The target is Ribonuclease VapC from Opitutaceae.

Target sequence: MLFDSEFIIRLAGQGGKPWQRRALAFIDANLDAPLYTSRICWTEFAEGCDSPAEVAAALDMFTVLEIDERVAWHASRIGRLLKGRGLHIGDNDIWIAATALAHALPLVSNNAKHFTRVPGLELRAY

Starting nanobody, numbered sequentially along its chain: DVQLQASGGGSVQAGGSLRLSCVASQNVEDMKALGWYRQVPGSQRERVALIIKHPTDDAGSVEGRFTISRDNAKNSIYLQMNNLKPEDSAVYYCRAYLNSEYWGQGTQVTVSS

Backbone model:
């Protein structure tokens, strides 16, 4: 499963205790699966950190997926499709969705408004 | 195989405190997750507190009255339970996840009004 930056922020407790509890519950129910995030989500989480050590500590249990040619191809297809339909999602969200599609992973996110616009993306709320 | 030994349960009056302990047969620092759960007969186990394998995740308490902690040197986790209420009465289980889940045998907590 691929986790967005808001999930990681909430897991770290920065969204308050009720959200942290929900994020923890989701992790606890899925401990037998590999946990992924994107380099984009790494970057978004890092904006709120004071050091690289803080980022490394927070993301220790996640495998960070990089942007390669395959991810870039998926991002181009999403961008083309959304533009053709007059729809919009943020640039970072395009790259997050593309990472999930390139690796055939469900995306864990509560941002249904944006991510349901991406065809073929399995979205899991928490 | 990970073996977990839970202890520290007992009877206490409402408003009291208890500290549960769980000793692991393997290094708790290597566990993907460590937690405390409780169960009342006829109900499913309920998560009370959780530590994810991450040095800054010691704030895994699901309620302001209970605090989970870890002691890597003693291969132990703890649950500090404050301001106990009769509804906290249950069997408390420690859990560790390494490559699968492992459970302690449970320790009974009974809170009288």
């Amino acid at each position: 499963m691929l986790f967005d930056s808001e999930f990681i922020i909430r897991l770290a407790g920065q969204g308050g205790k009720p959200w942290q509890r929900r994020a923890l519950a989701f992790i606890d129910a899925n401990l037998d699966a590999p946990l992924y995030t994107s380099r984009i989500c790494w970057t978004e989480f890092a904006e709120g950190c004071d050091s690289p050590a803080e980022v490394a500590a927070a993301l220790d249990m996640f495998t960070v997926l990089e942007i390669d040619e395959r991810v870039a191809w998926h991002a181009s297809r999403i961008g083309r499709l959304l533009k053709g339909r007059g729809l919009h999602i943020g640039d970072n969200d395009i790259w997050i969705a593309a990472t999930a599609l390139a690796h055939a992973l469900p995306l864990v996110s509560n941002n249904a408004k944006h991510f349901t616009r991406v065809p073929g993306l399995e979205l899991r709320a928490y | 195989d990970v073996q977990l030994q839970a202890s520290g349960g007992g009877s206490v009056q409402a408003g009291g405190s208890l500290r549960l302990s769980c000793v692991a047969s393997q290094n708790v620092e290597d566990m993907k997750a460590l937690g405390w759960y409780r169960q009342v007969p006829g109900s499913q186990r309920e998560r009370v507190a959780l530590i994810i394998k991450h040095p800054t995740d010691d704030a895994g308490s699901v309620e302001g009255r209970f605090t989970i902690s870890r002691d890597n040197a003693k291969n132990s986790i703890y649950l500090q339970m404050n301001n106990l209420k009769p509804e906290d009465s249950a069997v408390y289980y420690c859990r560790a996840y390494l490559n699968s889940e492992y459970w302690g045998q449970g320790t009974q907590v009974t809170v009288s009004s």

All structures and changes in binding described here are computed predictions, not measurements.

## Variant 1

The binder's Ala33, in CDR1, rests against target Leu31, while its Ser100 has no lasting contact. What does Ala33Arg + Ser100Thr do?

The pair is expected to hurt, so the starting design remains the running best. The variant cannot be placed reliably on the target, leaving its contacts unknown. Arginine may be too bulky beside Leu31, though either mutation could be responsible.

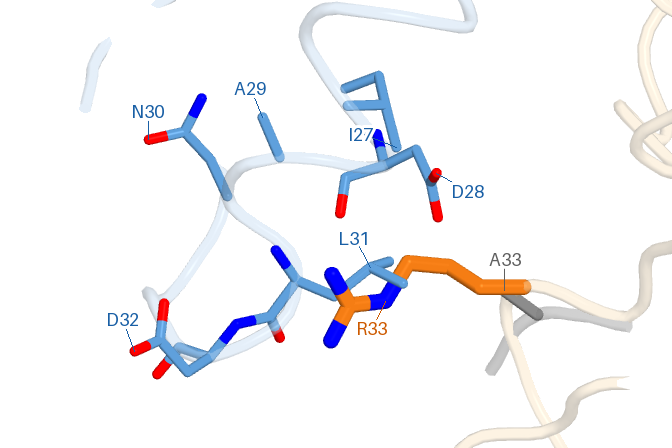
Ala33Arg overlaid on the earlier pose near target Asp28, Leu31 and Asp32, with the old side chain gray, the new one orange and target residues blue. Each close-up shows one of several predicted models, with close polar atoms joined by dashes; the text counts only contacts that most of the models share.

## Variant 2

Arg95, in the binder's CDR3, forms a salt bridge with target Asp28. How does Arg95Ser fare?

It is predicted to bind more weakly, and no dependable binding geometry emerges. Serine is short and uncharged, so losing the salt bridge is the likely cause.

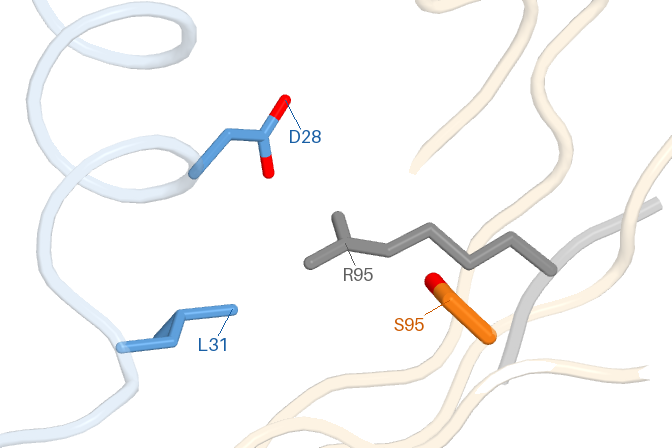
Arg95Ser beside target Asp28 and Leu31.

## Variant 3

Binder Lys32 hydrogen-bonds to the backbone of target Leu31, and binder Tyr97 lies against the same leucine. What follows from Lys32Gln + Tyr97Trp?

The modelled interface deteriorates, and the new contacts are uncertain. A shorter hydrogen-bond donor or a larger ring could each disturb the fit around Leu31.

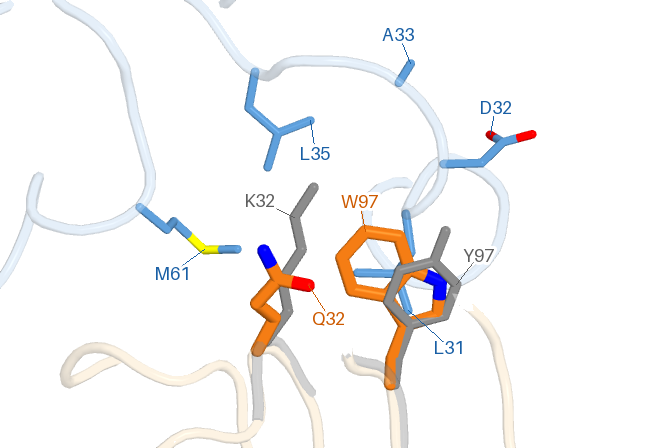
Lys32Gln + Tyr97Trp overlaid on the earlier pose near target Leu31, Asp32 and Leu35.

## Variant 4

The binder's Ala59 has no regular partner, whereas its Arg95 pairs with target Asp28. What is the effect of Ala59Val + Arg95Glu?

The result is a predicted loss, without a trustworthy pose. Glutamate would face a like charge at Asp28, a plausible cause given variant 2, although the valine may contribute.

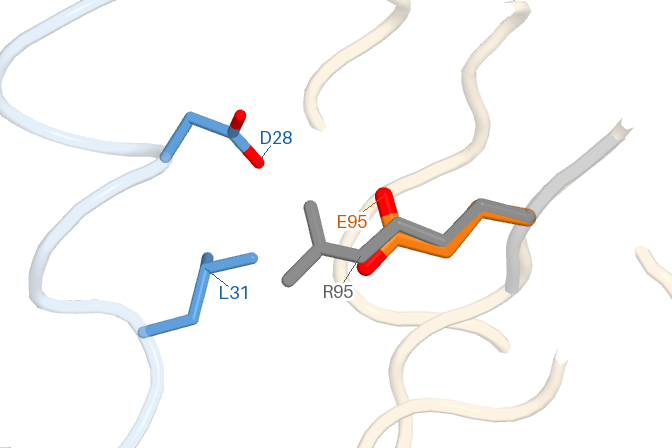
Arg95Glu overlaid on the earlier pose beside target Asp28 and Leu31.

## Variant 5

In CDR2, binder His54 hydrogen-bonds to the backbone of target Ala57 and touches target Asp60. Does His54Ile help or hurt?

It is expected to hurt, and the binder's placement becomes unclear. An isoleucine side chain cannot form that hydrogen bond, which may matter while the loop sits as it does in the starting design.

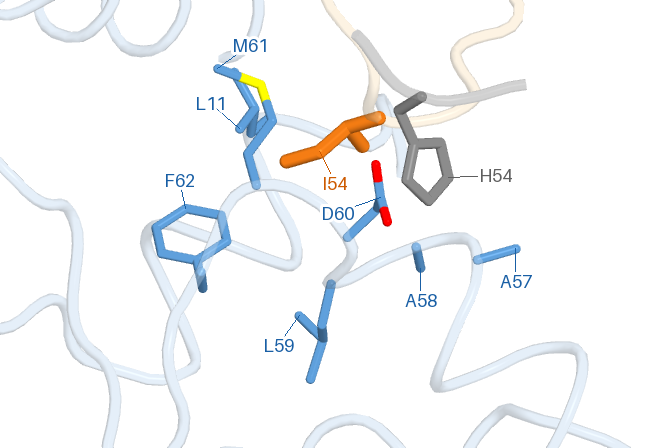
His54Ile among target Ala57, Ala58, Asp60 and Met61.

## Variant 6

Binder Lys32 donates a hydrogen bond to the backbone of target Leu31. What happens with Lys32Trp?

This mutation is predicted to impair binding. No reliable contacts can be read, but a rigid indole probably cannot reach the backbone as flexible lysine does.

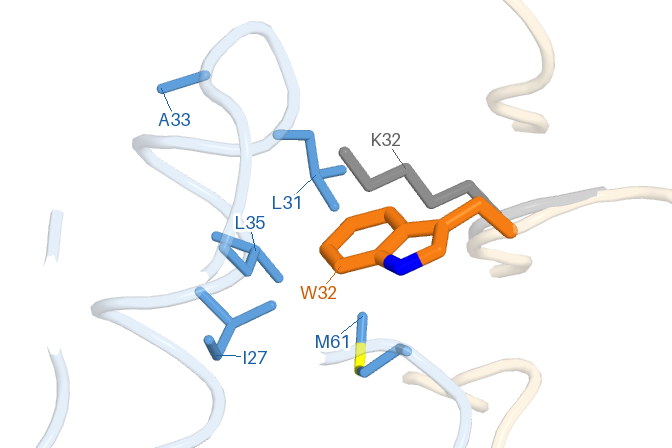
Lys32Trp overlaid on the earlier pose near target Ile27, Leu31 and Leu35.

## Variant 7

The binder's Arg95 and Tyr97 meet target Asp28 and Leu31, respectively. How does the interface respond to Arg95Asn + Tyr97Val?

It deteriorates in the model, which settles on no convincing arrangement. CDR3 gives up both a positive charge and an aromatic surface, and their separate costs cannot be told apart here.

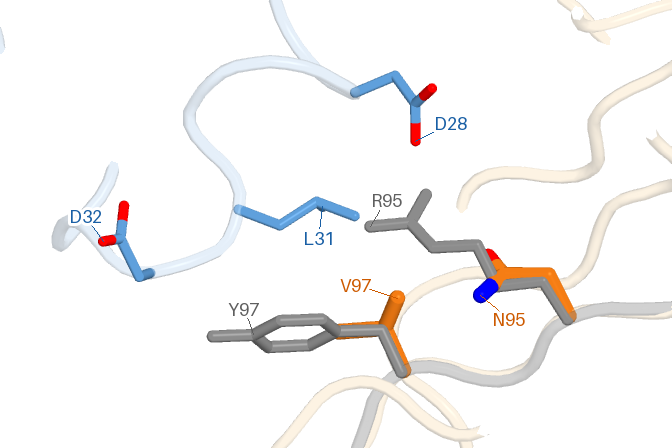
Arg95Asn + Tyr97Val overlaid on the earlier pose by target Asp28, Leu31 and Asp32.

## Variant 8

The ring of binder Tyr97 lies against target Leu31. What does Tyr97Asn do alone?

It brings a predicted loss. Although the resulting pose is uncertain, a small polar amide is probably a poor substitute for a broad ring next to a hydrophobic leucine.

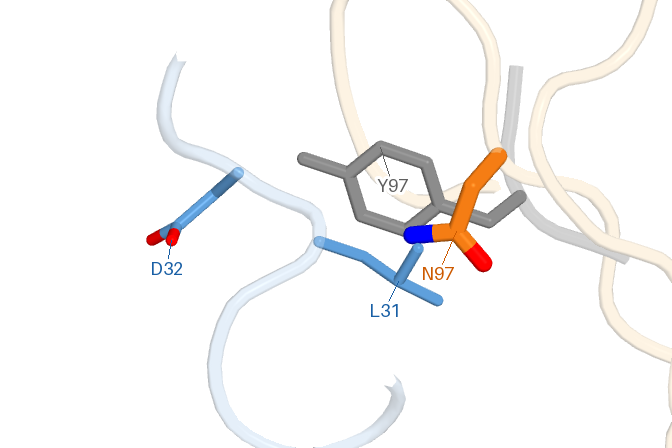
Tyr97Asn beside target Leu31 and Asp32.

## Variant 9

Binder Leu50 touches target Leu24 and Asp28, and binder Tyr97 touches target Leu31. Where does Leu50Phe + Tyr97Gly lead?

The variant is predicted to bind more weakly and has no well-defined placement. Removing the tyrosine ring may be enough to explain this, as variant 8 suggests, so phenylalanine cannot be judged separately.

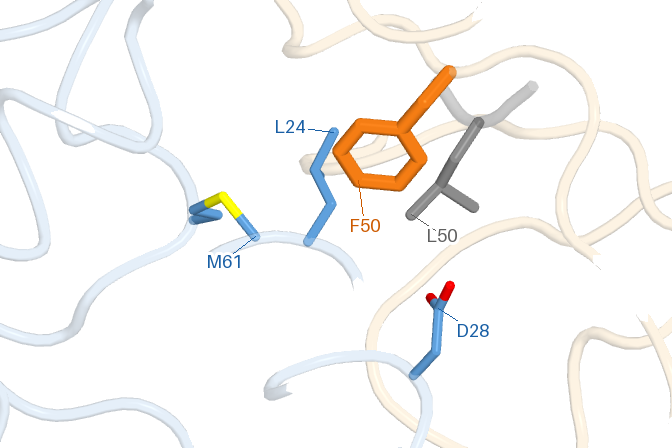
Leu50Phe near target Leu24, Asp28 and Met61.

## Variant 10

Binder Lys32 reaches the backbone of target Leu31 with a hydrogen bond. How does Lys32Ile compare?

Isoleucine is expected to hurt. Its contacts are unresolved, but its side chain has no hydrogen-bond donor. Together with the glutamine and tryptophan variants, this suggests that the position suits a long, flexible, positively charged residue.

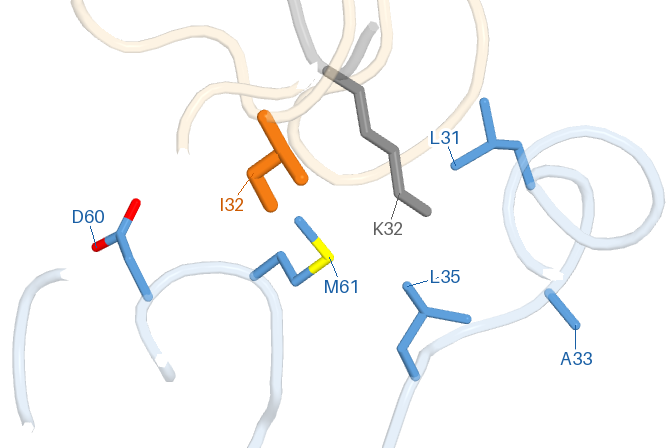
Lys32Ile near target Leu31, Ala33 and Leu35.

## Variant 11

Binder Ile52 nestles among target Leu24, Ile27 and Met61, while binder Tyr97 meets target Leu31. What comes of Ile52Met + Tyr97Gly?

The modelled interface deteriorates, leaving the geometry in doubt. The missing tyrosine ring is again a likely contributor and obscures any effect of methionine. The starting design is still the running best.

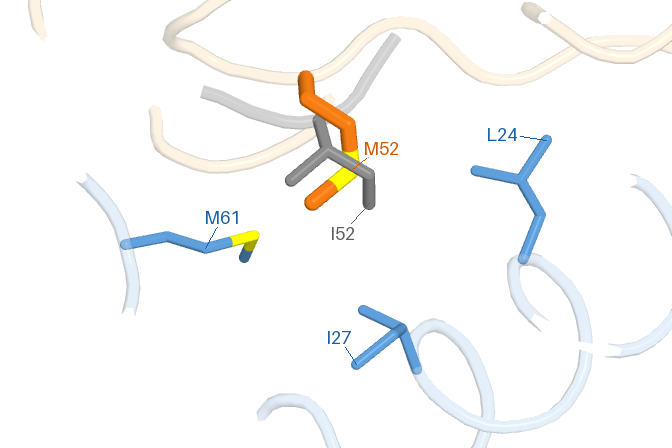
Ile52Met overlaid on the earlier pose among target Leu24, Ile27 and Met61.

## Variant 12

Asp58, in the binder's CDR2, makes no consistent contact with the target. What does Asp58His change?

It gives a predicted gain and joins the running best. The pose shifts, with His58 hydrogen-bonding to target Asp60 and touching target Met61. Binder His54 also engages Met61, including its backbone, while binder Ile52 loses touch with it. Binder Lys32 gains a salt bridge to target Asp32.

Removing a negative charge near Asp60 may let the loop settle closer, though the benefit could be spread across the rearranged interface.

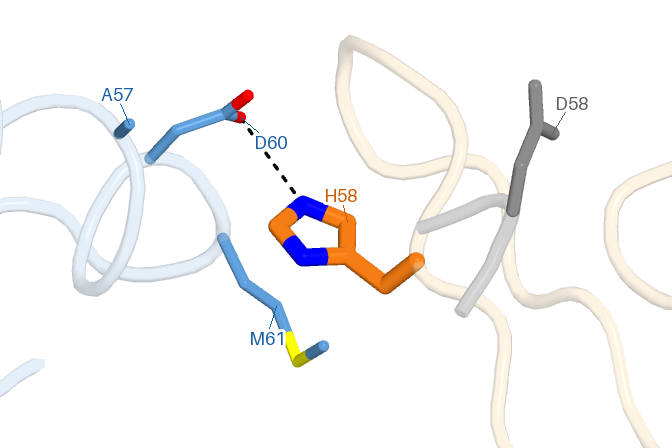
Asp58His near target Ala57, Asp60 and Met61, with the previous binder overlaid on the new pose.

## Variant 13

In the running best, binder Ile52 leans on target Ile27. What is the effect of Ile52Pro?

A large predicted loss follows, and the binder can no longer be positioned with confidence. Proline offers less hydrophobic reach and constrains the backbone, so it may distort CDR2 as well as weaken this contact.

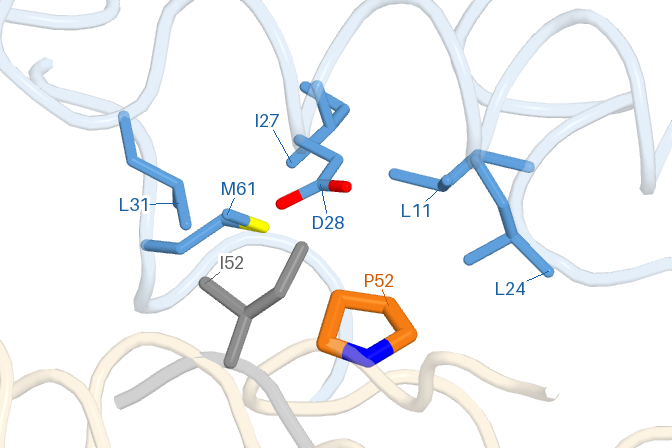
Ile52Pro among target Leu24, Ile27, Asp28 and Met61.

## Variant 14

Binder Pro55 sits against target Asp60. How does Pro55Phe fare?

The variant is predicted to bind much more tightly and becomes the running best, retaining Asp58His. The pose shifts again, and Phe55 contacts target Leu11, Leu24 and Met61. Covering this hydrophobic patch with a large ring is the likely reason.

Binder Lys53 also gains a salt bridge to target Asp60 and a contact with Met61. Binder Lys32 trades its bridge to target Asp32 for a hydrogen bond to the target's Leu31 backbone. Meanwhile, binder His54 loses its bond to the Met61 backbone, and binder Arg47 leaves target Ala25.

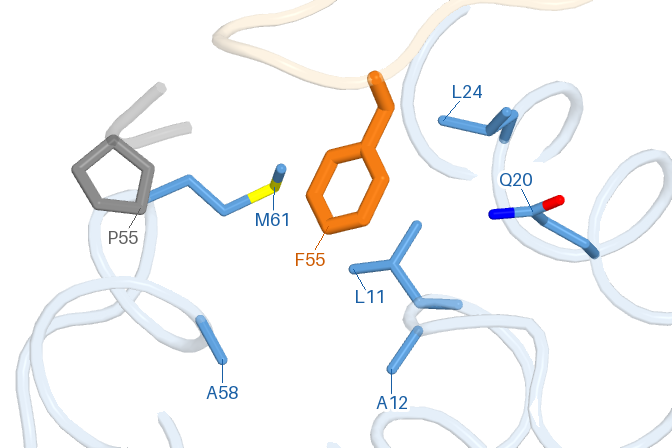
Pro55Phe near target Leu11, Leu24 and Met61, with the previous binder overlaid on the new pose.

## Variant 15

Binder Phe55 spans target Leu11, Leu24 and Met61. What happens with Phe55Gly?

The modelled interface deteriorates sharply. Glycine only grazes Leu24. Binder His54 picks up a contact with Leu11 and a hydrogen bond to the backbone of target Ala58, but these apparently cannot make up for leaving so much of the patch uncovered.

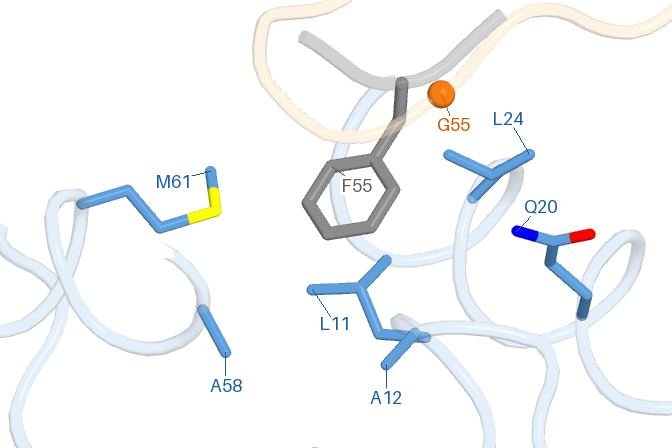
Phe55Gly facing target Leu11, Leu24 and Met61.

## Variant 16

Binder Phe55 covers target Leu11, Leu24 and Met61, and binder Arg95 bridges to target Asp28. What does Phe55Met + Arg95His do?

The combination is predicted to impair binding. Met55 keeps both leucine contacts but misses Met61, and His95 finds no stable partner. Reduced hydrophobic coverage and the lost salt bridge may both contribute.

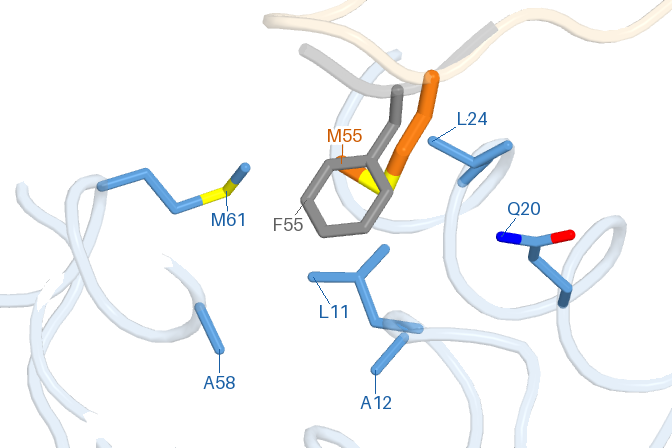
Phe55Met facing target Leu11, Leu24 and Met61.

## Variant 17

Binder Leu50 now rests against target Asp28, while binder His54 only brushes target Ala57 and Ala58. What follows from Leu50Arg + His54Ile?

The modelled interface improves, and both mutations enter the running best. Arg50 lies along target Leu24 and Asp28 and forms a salt bridge with the latter. Ile54 contacts Ala57, and binder Phe55 extends to target Ala12 and Ala58. In exchange, binder Arg47 loses its bridge to Asp28 and sits near the like-charged target Arg21, which loses its own bridge to binder Asp57.

Arginine plausibly suits this site by offering both a hydrocarbon stem and a charged tip, but neither mutation can take sole credit. His54Ile was expected to hurt in variant 5; it may be acceptable now because the histidine had already lost its backbone hydrogen bond.

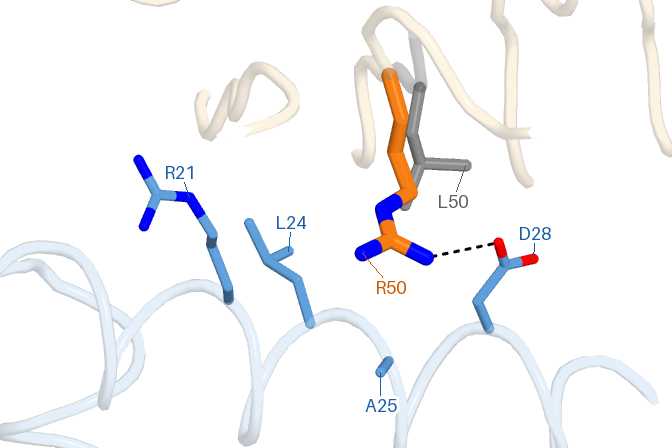
Leu50Arg beside target Arg21, Leu24, Ala25 and Asp28.

## Variant 18

Binder Arg50 touches target Leu24 and pairs with target Asp28. How does Arg50Val compare?

It is predicted to bind far more weakly. Valine scarcely reaches Asp28, and the binder's Lys32 and Ala33 lose their packing against target Leu31. Binder Arg47 regains its bridge to Asp28, and binder Asp57 pairs with target Lys17 and Arg21, yet these do not compensate. One well-placed arginine appears to matter more than those other salt bridges.

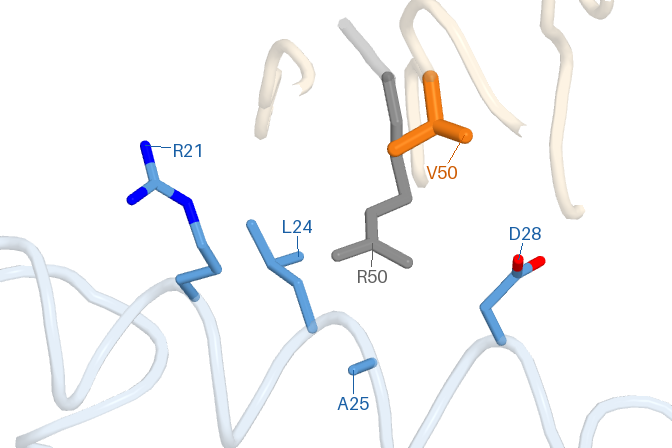
Arg50Val beside target Arg21, Leu24, Ala25 and Asp28.

## Variant 19

Binder Phe55 now contacts target Leu11, Ala12, Leu24, Ala58 and Met61. What is the effect of Phe55Val?

The outcome is a predicted loss. Valine retains only the leucine contacts, and binder Ile54 loses touch with target Ala57, although binder Arg50 gains target Ala25. Hydrophobic character alone seems insufficient without the size to span the patch.

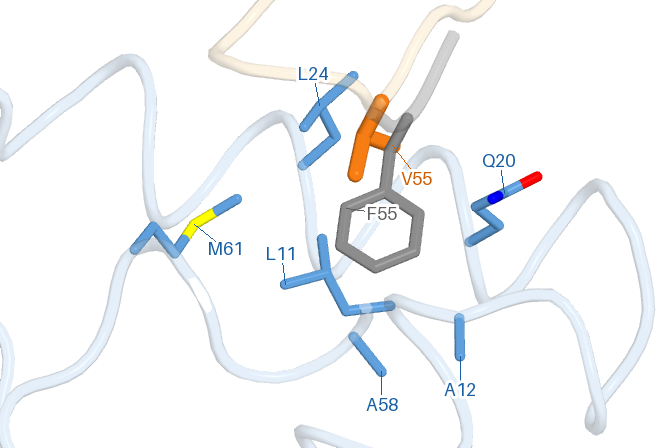
Phe55Val among target Leu11, Ala12, Leu24, Ala58 and Met61.

## What the predictions favor

The best design overall is variant 17, which carries Leu50Arg + His54Ile + Pro55Phe + Asp58His and is predicted to bind much more tightly than the starting nanobody.

Final sequence: DVQLQASGGGSVQAGGSLRLSCVASQNVEDMKALGWYRQVPGSQRERVARIIKIFTDHAGSVEGRFTISRDNAKNSIYLQMNNLKPEDSAVYYCRAYLNSEYWGQGTQVTVSS

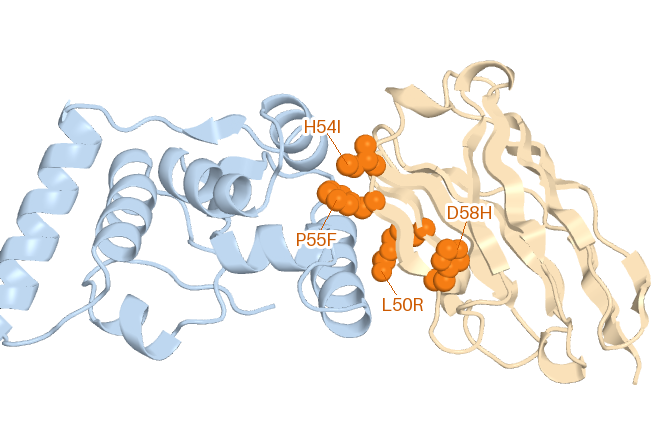
The whole final complex, with the target pale blue, the binder pale orange and side chains that differ from the start shown as orange spheres.

The predictions favor a large hydrophobic side chain at binder position 55, covering target Leu11, Leu24 and Met61, with phenylalanine the best of those tried. They also favor long, positive side chains around target Asp28, supplied by binder Arg50 and Arg95. Binder Ile52 adds nonpolar contact with target Leu24 and Ile27, while target Leu31 is held by the binder's flexible Lys32, small Ala33 and aromatic Tyr97.

Histidine is preferred to aspartate at binder position 58, although its contact changes, ending as a backbone hydrogen bond with target Arg21. Binder Lys53 pairs with target Asp60, and binder Glu63 with target Lys17 and Arg21, but no variant tests their importance.

The models argue against shrinking binder residues 55 or 97, removing the positive charge at 32, 50 or 95, or placing proline at 52. At position 54, they appear to accept a nonpolar residue only once the pose no longer uses histidine's hydrogen bond.